The starting design was a nanobody (VHH) modelled against an acylphosphatase from Coriobacteriia, lying across a helical patch with its three CDRs and part of its framework.

Target: MFWRRGERRQAAAAESIADLIREARGGGSPEPEPVAPTTDADGNLILRRRYRYVGEVQGVGFRWTSQRIAEELGLTGWVRNEDDGSVTLVLQGSQDQLGAFATRLAETLARYARYTVADRVDEPPVASETDFRVRY

Starting nanobody: DVQLQASGGGSVQAGGSLRLSCVASQNLVRIMLMGWYRQVPGSQRERVALIDGSDTKYAGSVEGRFTISRDNAKNSIYLQMNNLKPEDSAVYYCRAFYRGDYWGQGTQVTVSS

The predicted pose of the binder on its target:
Amino acid sequence: MFWRRGERRQAAAAESIADLIREARGGGSPEPEPVAPTTDADGNLILRRRYRYVGEVQGVGFRWTSQRIAEELGLTGWVRNEDDGSVTLVLQGSQDQLGAFATRLAETLARYARYTVADRVDEPPVASETDFRVRY
Amino acid sequence: DVQLQASGGGSVQAGGSLRLSCVASQNLVRIMLMGWYRQVPGSQRERVALIDGSDTKYAGSVEGRFTISRDNAKNSIYLQMNNLKPEDSAVYYCRAFYRGDYWGQGTQVTVSS
């Protein structure tokens, strides 16, 4: 509950009607797969999320701010400017780290840039990923 | 590497109060994401409270009764637990995220009816 409200706000604008219908119809398919949490060696739940940020996101220090915050928090992933002016951000870590990332990013950039998350997609974790990189 | 030392657990009657402390080995509490978690035997660790700068968040079951705080000069965080209930009995752990993920040793809290 406490953390899930933050996630709902971040994700709400991005889902398509086709995705929602597919989820609903999946409930009538074969027996639901058990949802086993992916955890690290210490038992922490590990999540991987891909975000598409739109708005004033290029030329405002978004990528370098993202790298600094991710490294400080211990998140892995990557960030890239896209040709259409958006920024793709992939983050991997715990729900608490992901929430703190969103907060710190907003606190750092809110006075200088307006942006929103256009898309959020959950991905399978990548166990071999050990750093956060800026891609080109 | 961050080392964390938690203390302040103990036994109290329902309705009582306790204050947990967690001291970090480095003067980094100002910039770390930190929190308190608890675990009852046979269950997964439950998130209780988080602090990041002045931003605080709480589990619904403790909101209004527990307060997380930070003292940068003492390089510590605290959990003030008021109006304690038997359901709050658990081992409490502090946790920090700073270029990694670090746990303190637990401190037992026991609340009697």

Numbering runs sequentially along each chain, with no antibody scheme. All structures and binding effects here came from prediction, not from lab measurements.

The target's D96 took a hydrogen bond from binder Y37 and a salt bridge from binder R47, with binder L50 alongside. The target's R104 paired with binder D52 and hydrogen bonded to the backbone of I31. Binder L33 rested against target L73 and A100. In CDR3, F97 leaned on target Q97, R99 made a backbone hydrogen bond with target E72, and D101 sat near the like-charged target D40. Each mutant was built on and compared with the reference, meaning the best design so far.

Bottom line on D52R+G100L: far poorer predicted binding. D52 in CDR2 had paired with target R104, while G100 in CDR3 grazed target L73 and G74. The mutant could not be placed reliably. Arginine facing arginine would swap attraction for repulsion, though the added bulk at 100 may also have hurt.

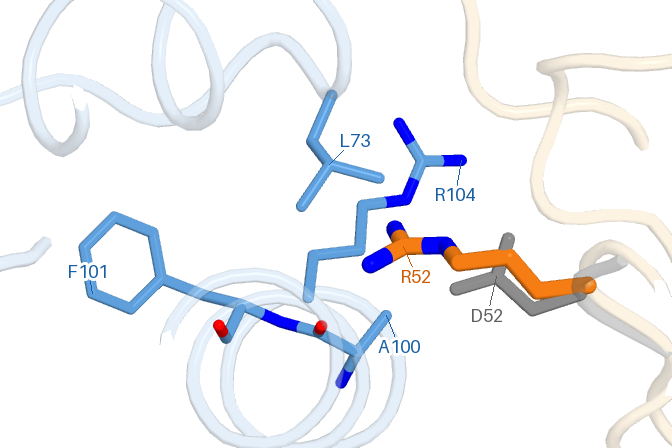
D52R (old side chain gray, new one orange) with target L73, A100, F101 and R104 in blue. These views use one predicted model apiece and draw its polar contacts as dashes; the discussion ignores those that don't recur across predictions.

With Y98N applied to the binder, predicted binding dropped sharply. This CDR3 tyrosine had only brushed target E72 and L73, yet without it no dependable complex emerged. Such light contact doesn't explain the loss; perhaps the ring supported the loop itself.

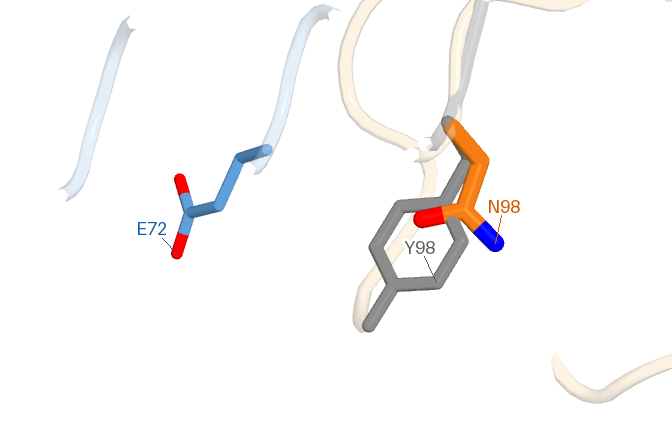
Y98N with target E72.

Here was the deal with M32K: it was predicted to bind better. This CDR1 position skimmed target R104 both before and after, and the I31 backbone hydrogen bond to R104 disappeared. The contacts therefore offered no reason for the gain. The M32K mutant became the reference.

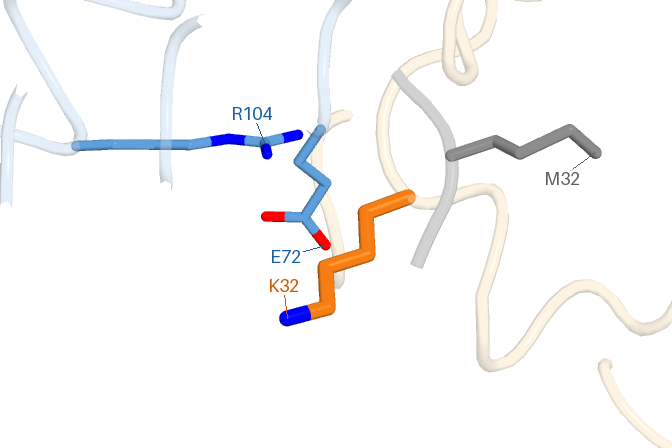
M32K with target E72 and R104.

The verdict on D52F was much weaker predicted binding, with no trustworthy docking. This time position 52 changed alone. Phenylalanine cannot replace the salt bridge to target R104, which suggests that the small acidic side chain was an anchor.

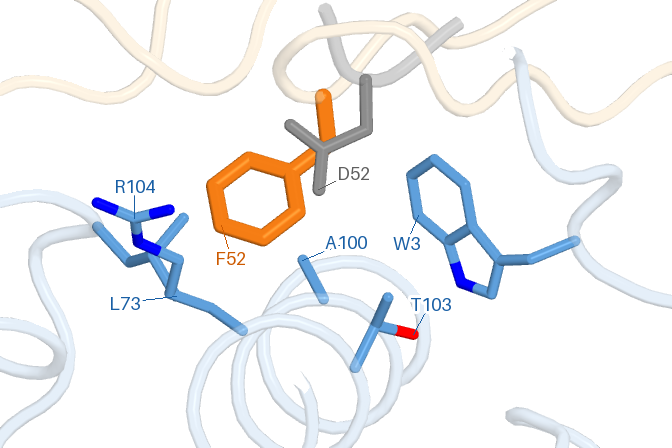
D52F with target W3, L73, A100, T103 and R104.

When Y98P went in, computed binding fell steeply. The tyrosine's light touch on target E72 and L73 gave way to an uncertain placement. Proline removes the ring and restricts the backbone, right beside the R99 hydrogen bond to target E72. Since asparagine also fared badly, the missing ring was the simpler explanation.

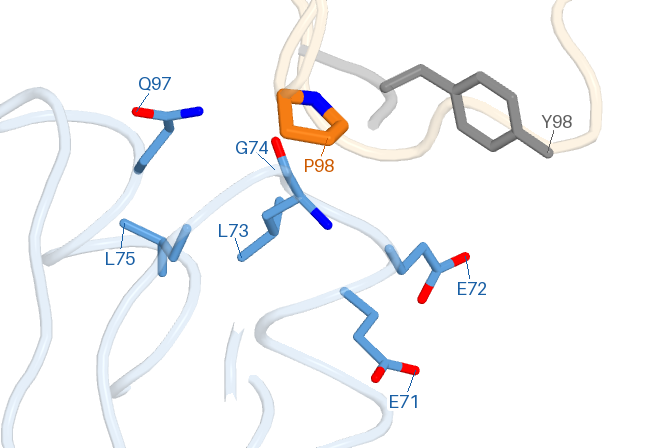
Y98P with target E71, E72, L73 and G74.

As for D52E+G100Q, it was modelled to bind far worse and found no convincing position. Glutamate kept the charge that had paired with target R104 but added a methylene, while glutamine filled out a glycine lying near target L73, G74 and Q97. The salt bridge may have needed aspartate's exact reach, but either mutation could have been responsible.

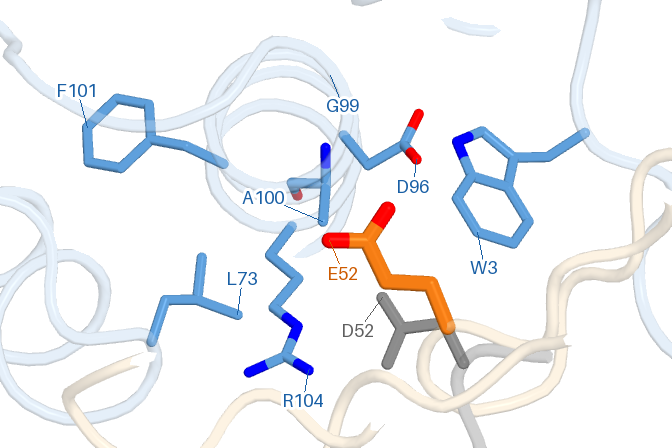
D52E with target W3, L73, D96, A100 and R104.

Bottom line on Y98I: a large loss in predicted binding, with the complex left unresolved. Isoleucine kept a hydrophobic group near target E72 and L73, so greasiness alone was apparently not enough. Like asparagine and proline, it lacks the broad aromatic ring that may have held CDR3 in shape.

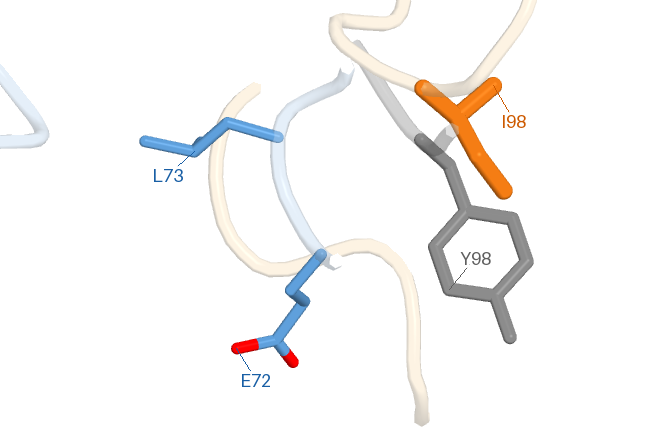
Y98I with target E72 and L73.

Putting in L33F sent predicted binding way down. The CDR1 leucine had nestled against target L73 and A100, and the phenylalanine version had no reliable fit. Both residues are hydrophobic, so the likely trouble was shape: a larger, rigid ring in a space suited to leucine.

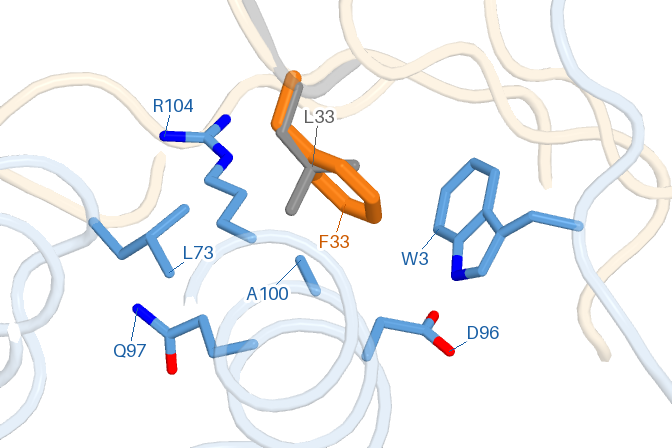
L33F with target W3, L73, A100 and R104.

The story with Y58L was that it bound far worse in the model, with no credible arrangement on the target. This CDR2 tyrosine had made no consistent target contact, so no lost interaction accounted for the result. It may have supported the nanobody's own structure.

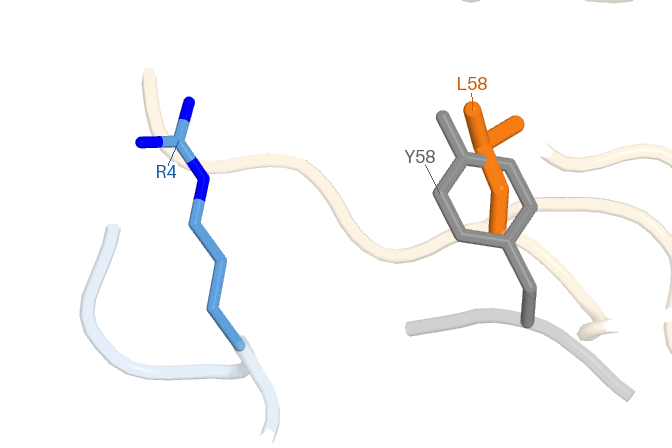
Y58L with target R4.

The result for L50I+I51F was much poorer predicted binding and an uncertain complex. In CDR2, L50 had lain against target D96, while I51 had no lasting contact with the target. Moving the branch point at 50 could have disturbed the D96 site, or a ring at 51 could have crowded the nanobody's interior. The two effects could not be separated.

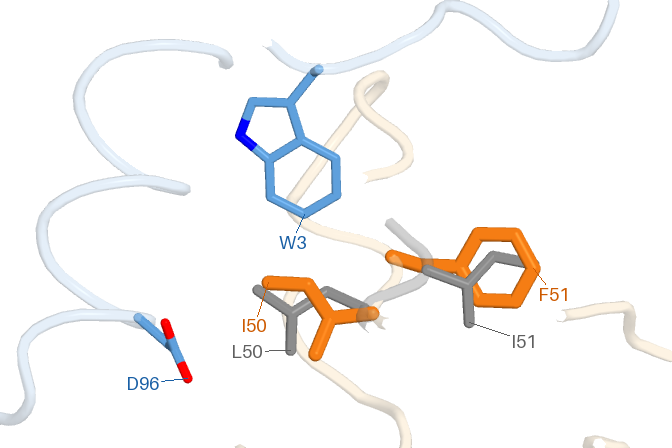
L50I+I51F with target W3 and D96.

Once D55K was applied, predicted binding went up. The CDR2 aspartate had sat close to target E107, acid against acid, and the lysine formed a salt bridge with that same glutamate. Turning a repulsion into an attraction plausibly explained the gain. D55K joined M32K in the reference.

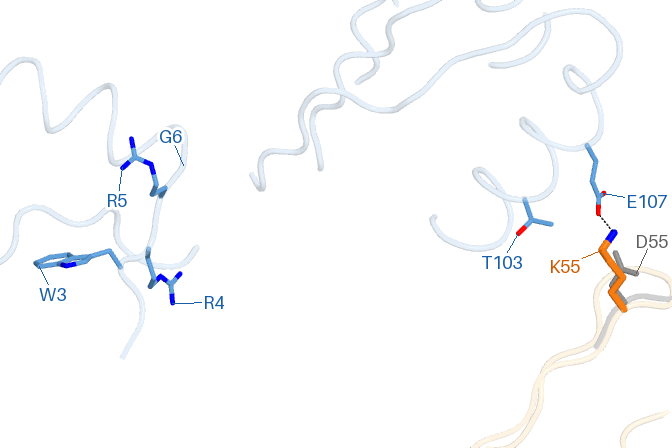
D55K with target W3, R4, T103 and E107.

Here was the deal with K32M+K57Q: it was predicted to bind better. Position 32 returned to methionine, still just skimming target R104, and the I31 backbone hydrogen bond came back. In CDR2, K57 had made no regular contact, whereas Q57 settled against W3 in the target's N-terminal loop. Binder K55 also gained close contact with target T103 and E107.

A neutral glutamine may suit that arginine-rich loop better than lysine, but neither mutation was tried alone on this background. Both were kept, so the reference now carried D55K+K57Q relative to the start.

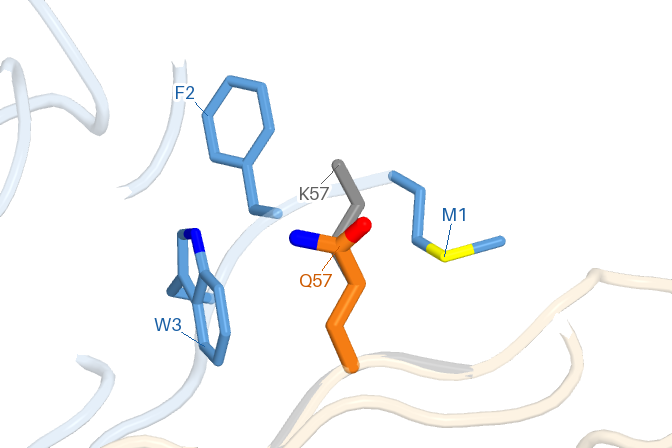
K57Q with target M1, F2 and W3.

Bottom line on F97W: far weaker predicted binding. Tryptophan lay against target D96 and Q97 just as phenylalanine had, but the binder shifted, and its framework W103 lost a hydrogen bond to target N44. The larger ring probably could not fit without displacing the surrounding interface.

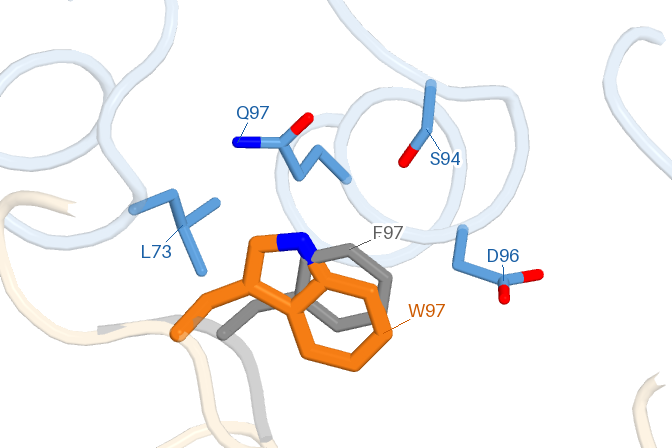
F97W with target L73, S94, D96 and Q97.

With G100I added, computed binding plunged and the binder could not be positioned with any certainty. Glycine had sat lightly against target L73, G74 and Q97. There may have been no room for a side chain, or CDR3 may have needed glycine's backbone freedom. Either reading also fitted the double mutants carrying leucine or glutamine here.

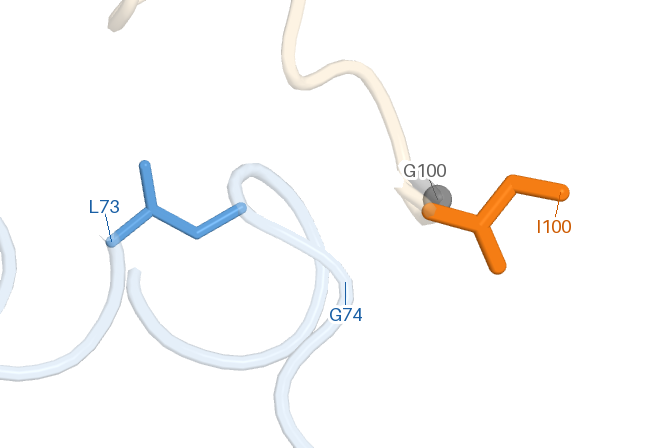
G100I with target L73 and G74.

As for K55Y, it was predicted to bind much worse, with no dependable docking. Lysine had run along target W3, T103 and E107 and formed a salt bridge with the glutamate. Tyrosine offers plenty of surface but no positive charge, and its ring may have been a poor match for the space that the flexible lysine occupied.

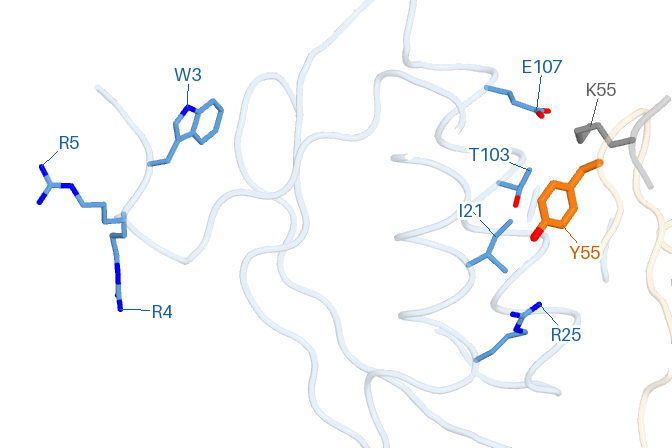
K55Y with target W3, R4, T103 and E107.

The verdict on D52F+K55R was far poorer predicted binding, again without a reliable complex. D52 had touched target W3 and paired with R104, while K55 paired with target E107. Arginine kept the positive charge, but D52F had already been very damaging alone, so this said little about arginine at 55.

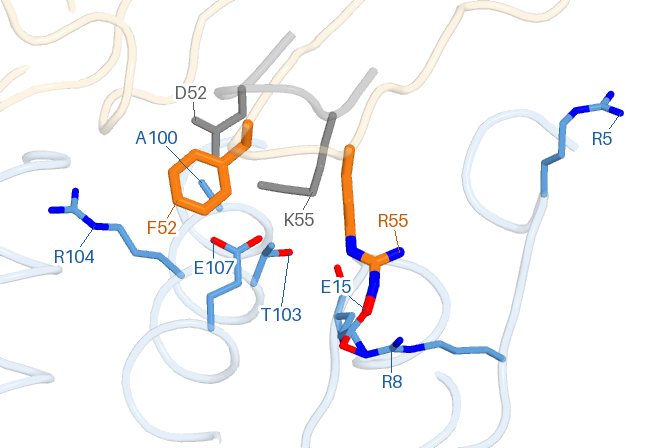
D52F+K55R with target A100, T103, R104 and E107.

The best design overall was the D55K+K57Q nanobody, with a confidently modelled interface and far better predicted binding than the start.

Final nanobody: DVQLQASGGGSVQAGGSLRLSCVASQNLVRIMLMGWYRQVPGSQRERVALIDGSKTQYAGSVEGRFTISRDNAKNSIYLQMNNLKPEDSAVYYCRAFYRGDYWGQGTQVTVSS

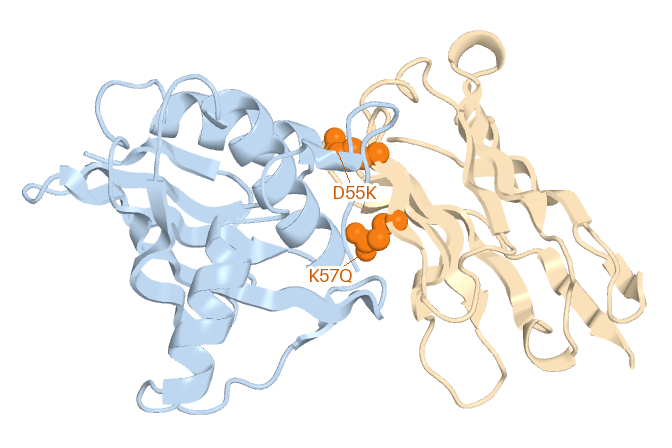
The final complex, with the target pale blue, the binder pale orange and the side chains that differ from the start as orange spheres.

The predictions favored a binder that matched the charges along the target's D96 to E107 helical face. That meant aspartate at binder 52 for R104, lysine at 55 for E107, and the unvaried Y37 and R47 around D96. Between these anchors they favored modest hydrophobic groups, with L33 against target L73 and A100, and F97 against D96 and Q97. Target W3 gathered binder L33, L50, D52, K55 and Q57 around it, while binder T56 made a backbone hydrogen bond with target R4. Glutamine at 57 suited that site, though its own contribution was never isolated, and position 32 accepted either methionine or lysine.

The predictions argued against an acid facing E107, against giving up the charge at 52 or 55, and against larger rings at 33 or 97. They also favored leaving Y58, Y98 and G100 alone, despite how little those residues touched the target, and keeping L50 and I51, which were only changed as a pair.